A single phenylalanine, set in a loop with a proline on either side, is the only aromatic residue in this binding site. Around it lie more loops, carrying leucines and acidic side chains, and a largely nonpolar stretch of helix. The target is a MIP18 family-like domain-containing protein from Spirochaetales, possibly just one domain of it, and the binder is a helical minibinder of 74 residues.

Target sequence: MGQITQEMADKFEAILKRVKEPETELSVSELNLVKRISYSETEKKFIIYMDIAKPRFPCLTCGVVTEQIRNTIERRLREEFIKEFPGYEVETV

Starting binder: SSERGESLMQRIFRKMVERMGRYIEKFGLPEEYRRMVEAASRYSPEEMQRHYERMRRLYRRVMREVRRRRAAAQ

Modelled complex:
């Protein structure tokens, strides 16, 4: 398991501050949406652990919109990580 | 970690309310904004879900007003 360097940590923080929820422009950092980030140099992989509760039952009026927002945030996070760390795989869980 | 069982909708709702409250105070927006935000800060999860779209519209209106006041100050 690789160690997170200060340079990497600074890049993580910058990414979390610039990735925004699409409707309100609140950042991932402001929303506290990331629990932790793990890194494997051997696998060339980051895993972004999201701090979001999964719905136990479908929300009839808000579930679809919230799902799209979640998917957009996770995709934007993965895209920004790939830009900062070329050659790495990135997964959100 | 965050509170157990908090959904993304609830997280966004709480942060919208917090941010609006700060900006209403900072920019001295009309009293009716403060009253609406205070009421929203007391919503149950069910009320948050019921009023989510209305709160998003209020949020956009507050942030638009904040943006106008920032531009006028330059």
């Amino acid at each position: 398991m690789g160690q997170i360097t200060q340079e990497m940590a600074d890049k993580f923080e910058a990414i979390l501050k610039r990735v925004k929820e699409p409707e309100t422009e609140l950042s991932v950092s402001e929303l506290n949406l990331v629990k932790r980030i793990s890194y494997s140099e051997t696998e060339k992989k980051f895993i972004i652990y999201m701090d979001i509760a999964k719905p136990r039952f479908p929300c009839l009026t808000c579930g679809v919109v919230t799902e799209q927002i979640r998917n957009t945030i996770e995709r934007r996070l993965r895209e920004e990580f790939i830009k900062e760390f070329p050659g790495y795989e990135v997964e959100t869980v | 970690s965050s509170e157990r069982g908090e959904s993304l909708m609830q997280r966004i709702f709480r942060k919208m309310v917090e941010r609006m409250g700060r900006y209403i105070e900072k920019f001295g927006l009309p009293e009716e904004y403060r009253r609406m935000v205070e009421a929203a800060s007391r919503y149950s999860p069910e009320e948050m879900q019921r009023h989510y779209e209305r709160m998003r519209r209020l949020y956009r209106r507050v942030m638009r007003e904040v943006r106008r006041r920032r531009a006028a100050a330059q």

All structures and binding effects here come from a prediction model, with nothing measured in a lab. Each design is built on the best one so far, called the reference, and compared with it. Target residues are always identified as such, and all others belong to the binder.

At the start, the binder's first helix lays L8 against target L33, I52, T66, I69 and R70, while R11 hydrogen bonds to the backbone of target L31, N32 and D51. The third helix reaches target E23 with R56 and target T24 with Y59.

What does E6L do in the binder's opening loop? The design underperforms in silico. The glutamate only grazes target I52 and A53, and the leucine only grazes target A53, so its greasy side chain finds little to bury against. Nearby, R11 stops packing on target L31.

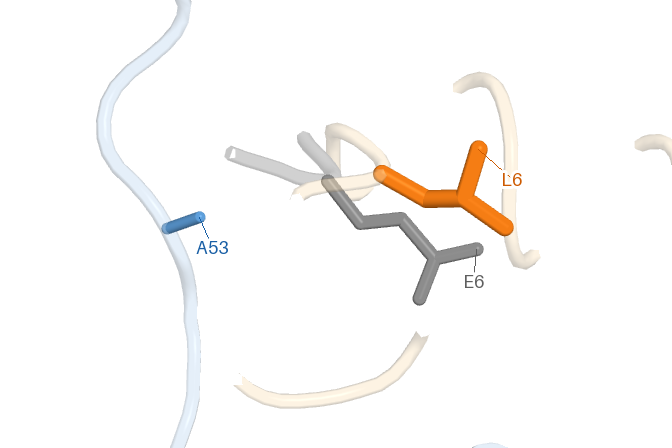
E6L beside target A53, with the old side chain in gray, the new one in orange and target residues in blue. Each close-up shows one of several predicted models, with close polar atoms joined by dashes; the text counts only contacts that most of the models share.

How does Q49F fare on the third helix? It is a poorer predicted binder. Glutamine and phenylalanine both rest against target C62, so the ring adds nonpolar bulk without finding a new partner. The contacts offer no clearer explanation.

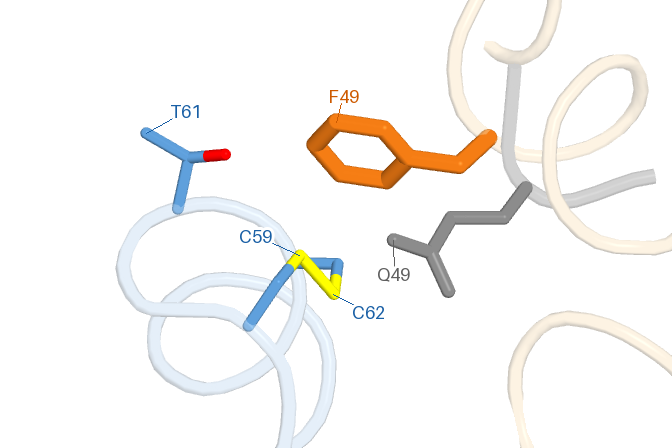
Q49F with target C59, T61 and C62.

What about R11Y+R56Y+Y59M? This is expected to be a much weaker binder, and the model cannot place it on the target with confidence. The residues replaced supplied backbone hydrogen bonds on both helices and the salt bridge to target E23. Losing so much polar anchoring at once may be the problem, but no single change can be blamed.

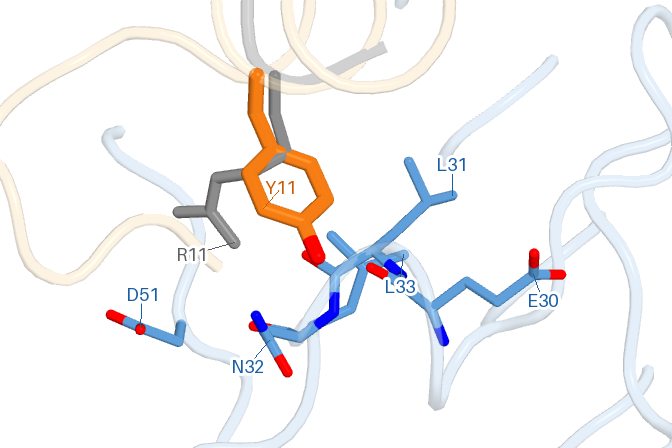
R11Y, laid onto the earlier design's pose, with target E30, L31, N32, L33 and D51.

How does E6L+R11K compare? It outperforms the reference in silico and takes its place. K11 keeps the arginine's hydrogen bonds to the backbone of target N32 and D51, gives up target L31, and adds a salt bridge to target D51. L6 now makes a backbone-to-backbone hydrogen bond with target A53. Since E6L alone was disfavored, the lysine appears to tip the balance, perhaps because its compact charged tip lets the neighboring loop settle.

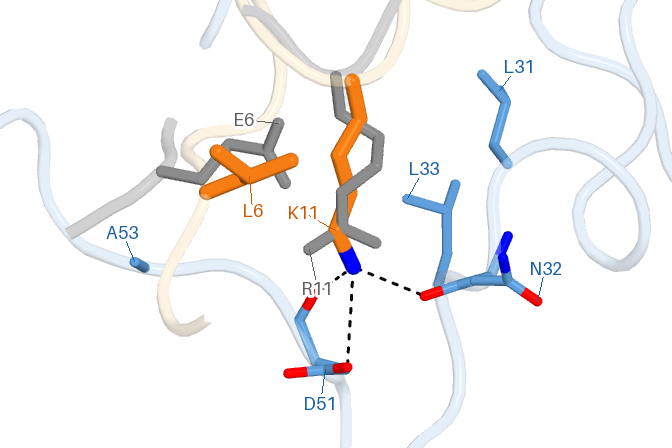
R11K and E6L with target L31, N32, L33, D51 and A53.

Where does L6I+M9K+K15R land? Predicted affinity is far lower. R15 adds contact with target E30, including a backbone hydrogen bond, but I6 loses the bond to target A53, and K9 merely brushes target C62 and T66. Isoleucine branches close to the backbone, which may hinder the loop pairing, though the changes cannot be separated.

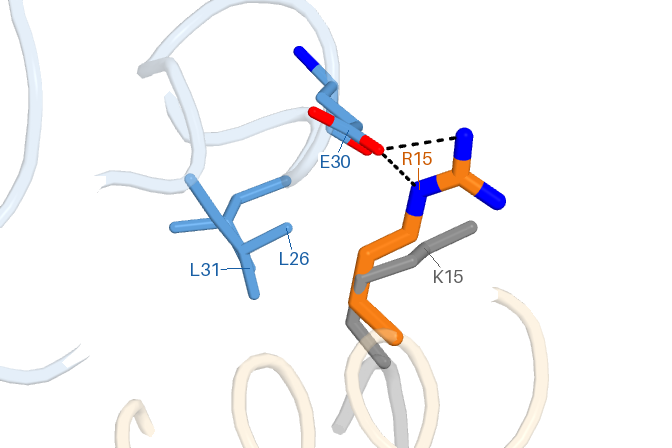
K15R with target L26, E30 and L31.

What happens with R56M on the third helix? The calculation favors it, and it becomes the reference. Arginine packed on target E23 and formed a salt bridge with it. Methionine gives up the charge pair but lies against both target E23 and T24, and Y59 regains its hydrogen bond to the target T24 backbone. An exposed salt bridge competes with water, so a flexible, nonpolar cover may be worth more here.

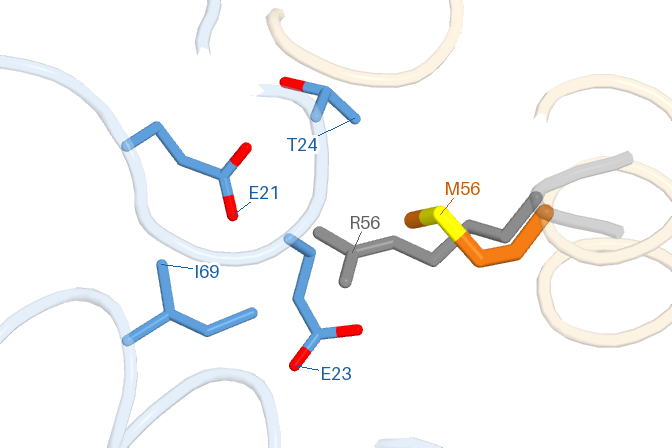
R56M with target E21, E23, T24 and I69.

And S2N+L8M+K15R? The result is a poorer predicted binder. Position 2 has no lasting contact either way, and R15 again bonds to the backbone of target E30. M8 keeps most of the leucine's partners but loses target L33, suggesting that a branched side chain fills this hydrophobic patch better. K15R could also contribute to the decline.

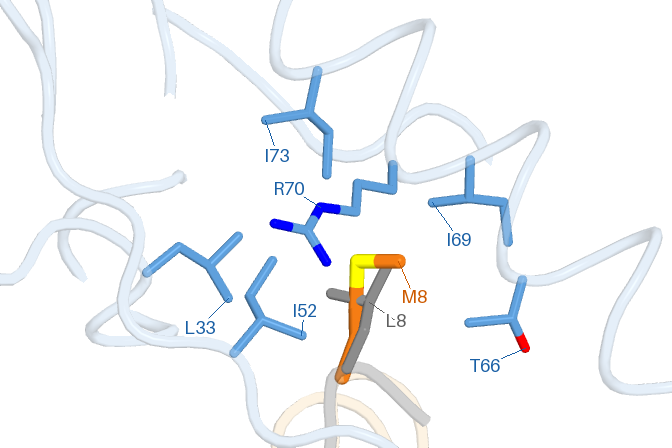
L8M with target L33, I52, T66, I69, R70 and I73.

What comes of M16L+Q49E+V62I? This design is disfavored by the calculation. L16 adds target L26 to its contact with target T24, and position 62 stays off the interface. In the current reference, Q49 packs on target F57 and C59 and bonds to the backbone of target F57 and P58, and E49 trades all that for packing on target P55. R60 also loses its salt bridge to target E23. Either loss might matter.

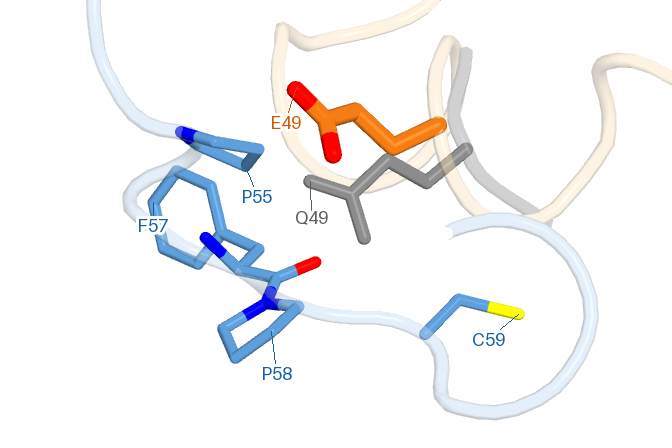
Q49E with target P55, F57, P58 and C59.

How does M9A+Y23E+Q49E do? Predicted affinity is higher, and all three changes carry forward into the new reference. E49 again shifts to target P55, A9 only skims target T66 as methionine did, and binder position 23 makes no steady contact. Elsewhere, I12 gains target I69 and Y52 gains target T66, although K15 and R19 lose their hold on target L26 and E30, respectively. Trimming position 9 may let the helices sit closer, but the credit belongs to the set.

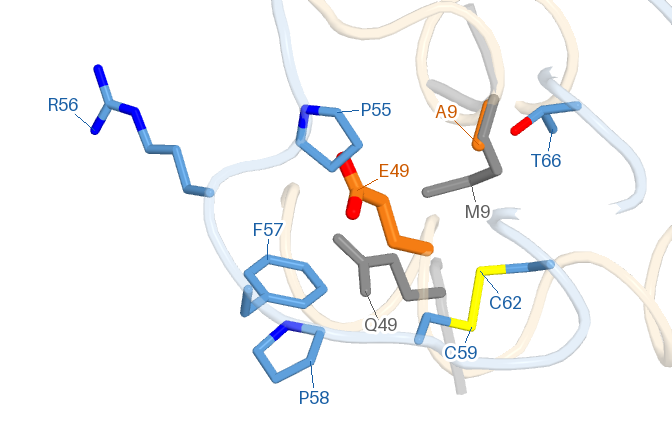
Q49E and M9A with target P55, R56, F57, P58, C59, C62 and T66.

What is the effect of I12G+E53R? The design underperforms badly in silico. Isoleucine packed on target E21, L31 and I69, whereas glycine hardly reaches target L26 and L31, and L8 loses target I52 as well. Glycine probably leaves a hole and loosens the helix. R53 now leans on target V65, which the glutamate only brushed, and may share the blame.

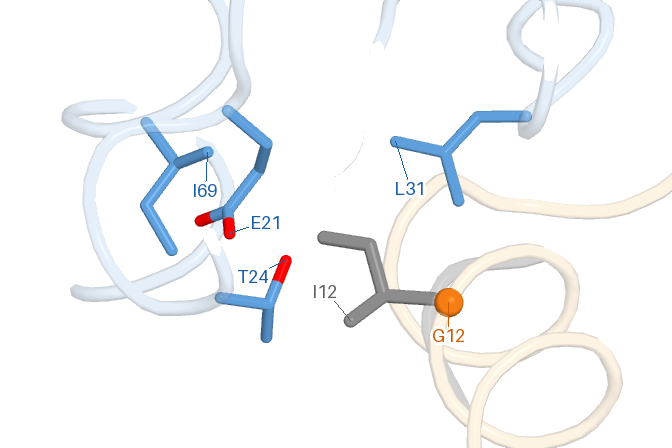
I12G with target E21, T24, L31 and I69.

What does M16L+M56R yield? It is expected to be a weaker binder. L16 picks up target L26, and R56 forms salt bridges with target E21 and E23 but lets go of target T24. I12 also loses target E21. This agrees with the earlier preference for methionine at 56, even with an acidic neighborhood on offer.

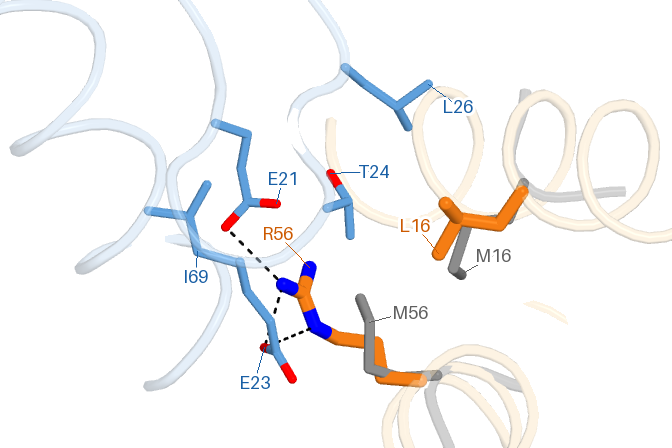
M56R and M16L with target E21, E23, T24, L26 and I69.

Does A9L make a difference? Predicted affinity is essentially unchanged, so the reference stays. Leucine packs on target C62, where alanine only skimmed target T66. Meanwhile Y52 moves from target T66 to target V65 and E23, and Y59 and R60 lose their polar links. The gains and losses seem to cancel, and position 9 evidently need not be small.

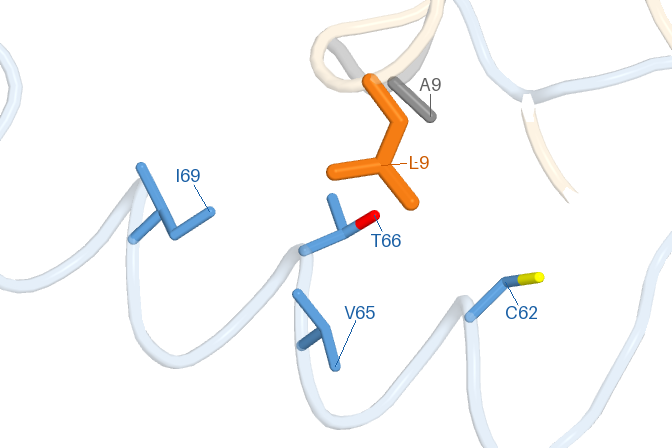
A9L with target C62, V65, T66 and I69.

What about Y59H? The calculation rates it about level with the reference. Histidine still packs on target T24 but lacks the tyrosine's hydrogen bond to that residue's backbone, which R19 now engages. That bond appears dispensable, at least when another side chain steps in.

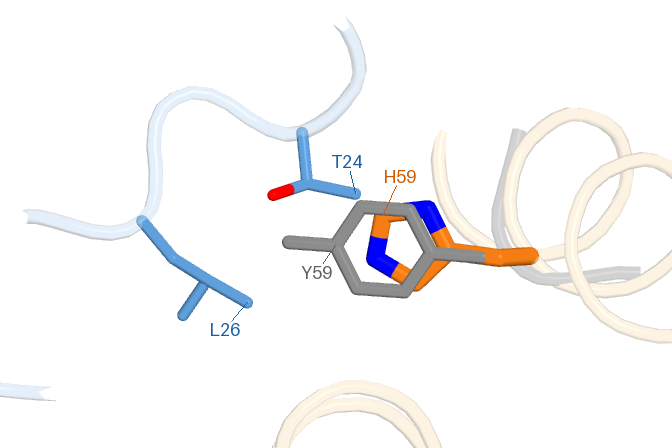
Y59H with target T24 and L26.

How does I12M+M16L+M56R turn out? Predicted affinity is lower. M12 keeps the isoleucine's partners and adds target T24, L16 adds target L26, and R56 again exchanges packing on target T24 for a salt bridge to target E23. M16L+M56R was already disfavored, and the longer reach at 12 does not rescue it.

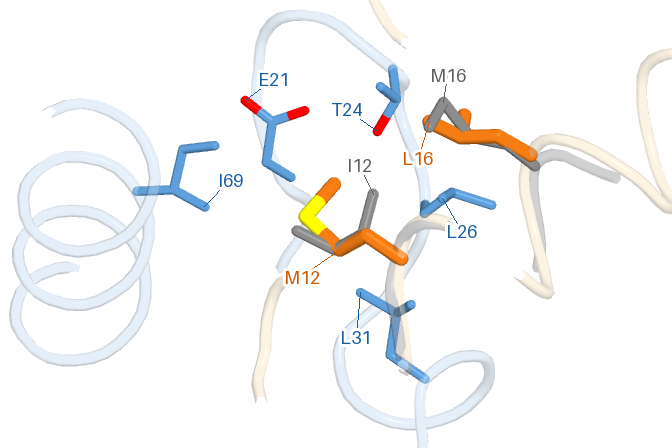
I12M and M16L with target E21, T24, L26, L31 and I69.

And I12M+E53Q+Y59H? This one is strongly disfavored by the calculation. M12 adds target E23 and Q53 packs on target V65, but much of the third helix disengages: H59 has no steady contact, M56 loses target E23 and T24, and E49 loses target P55. Y59H was harmless alone, so suspicion falls on the other changes or the combination. Both replacements of E53 have now come in steep predicted declines, though neither was isolated.

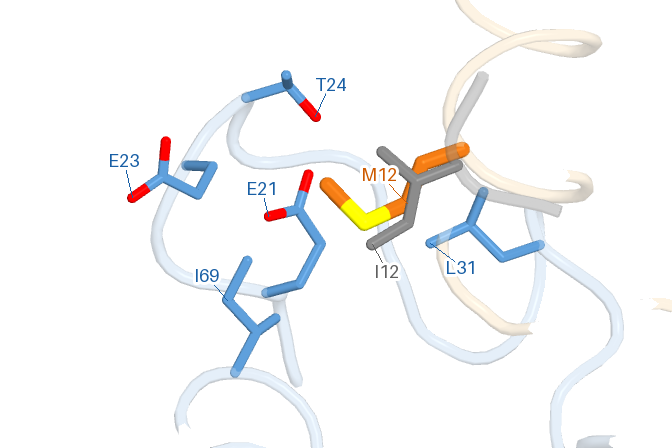
I12M with target E21, E23, T24, L31 and I69.

What does E3L+A72K bring? It performs about the same in silico. E3 hydrogen bonded to target N32, while L3 packs on target L31 and N32, apparently an even swap of a polar contact for a nonpolar one. Position 72 stays clear of the target.

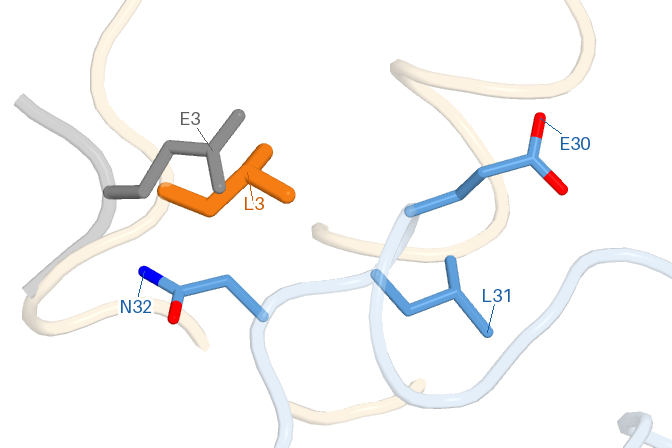
E3L with target E30, L31 and N32.

How about E3L+I12M? Expected binding again holds steady. L3 makes the same swap, and M12 packs on target E21, L31 and I69, just as isoleucine does. Methionine therefore looks acceptable at 12, which makes it a less likely sole cause of the earlier declines.

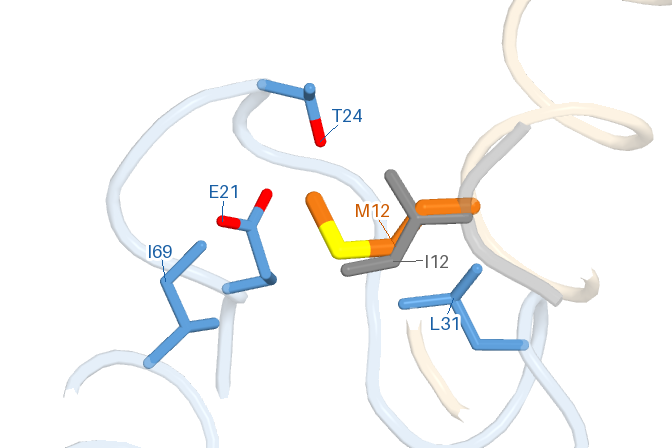
I12M with target E21, T24, L31 and I69.

Does Q74S matter? The calculation shows no real preference. Neither side chain at the binder's tail holds any contact with the target. P45 gains packing on target F57, with no evident benefit.

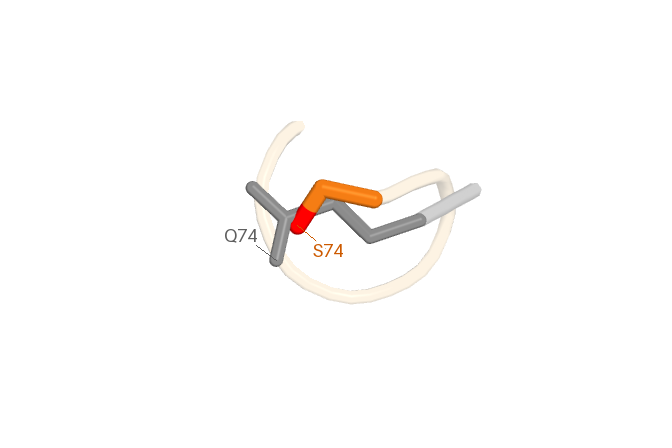
Q74S, with no target residue close enough to draw.

What happens with M56W? It is a poorer predicted binder. Tryptophan packs on target E23 but loses target T24, and Y59 loses its hydrogen bond there. Like arginine, the rigid ring fails to cover both loop residues, so fit seems to count for more than hydrophobic size.

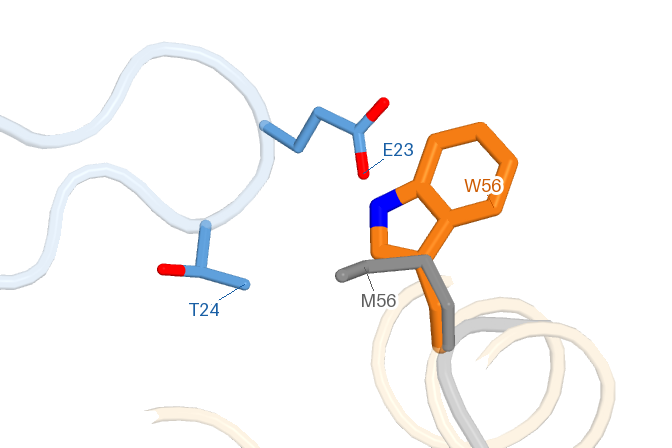
M56W with target E23 and T24.

The best design overall carries E6L+M9A+R11K+Y23E+Q49E+R56M. It is expected to be a far stronger binder than the start, and its interface is modelled with confidence.

Final binder: SSERGLSLAQKIFRKMVERMGREIEKFGLPEEYRRMVEAASRYSPEEMERHYERMMRLYRRVMREVRRRRAAAQ

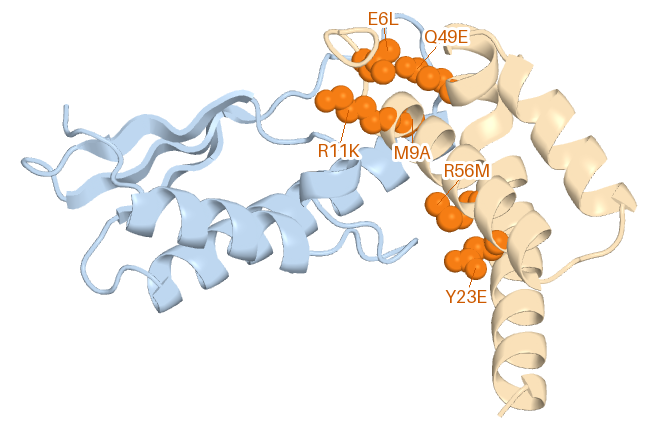
The final complex, with the target in pale blue, the binder in pale orange and side chains that differ from the start as orange spheres.

For this target, the predictions favor a hydrophobic center on the first helix. Leucine at 8 covers target L33, I52, T66, I69 and R70, and isoleucine or methionine at 12 covers target E21, L31 and I69. Beside them, lysine at 11 binds target D51 and the neighboring backbone, in partnership with L6, whose backbone pairs with target A53.

On the third helix, the predictions favor methionine at 56 across target E23 and T24, with tyrosine or histidine at 59 against target T24. In the final model, R60 pairs with target E23, Y52 packs on target C62 and T66, and E49 and E46 rest on target P55 and F57, respectively. Positions 3, 9, 72 and 74 appear to leave some freedom.

The clearest things to avoid are arginine or tryptophan at 56 and, on the starting design, phenylalanine at 49. Glycine at 12, tyrosine at 11, L6I, L8M, K15R, M16L and replacements of E53 appear only in disfavored combinations, so they call for caution without being individually ruled out. Extra contacts often bring no predicted gain, and the calculation tends to favor side chains that fit while leaving their neighbors well placed.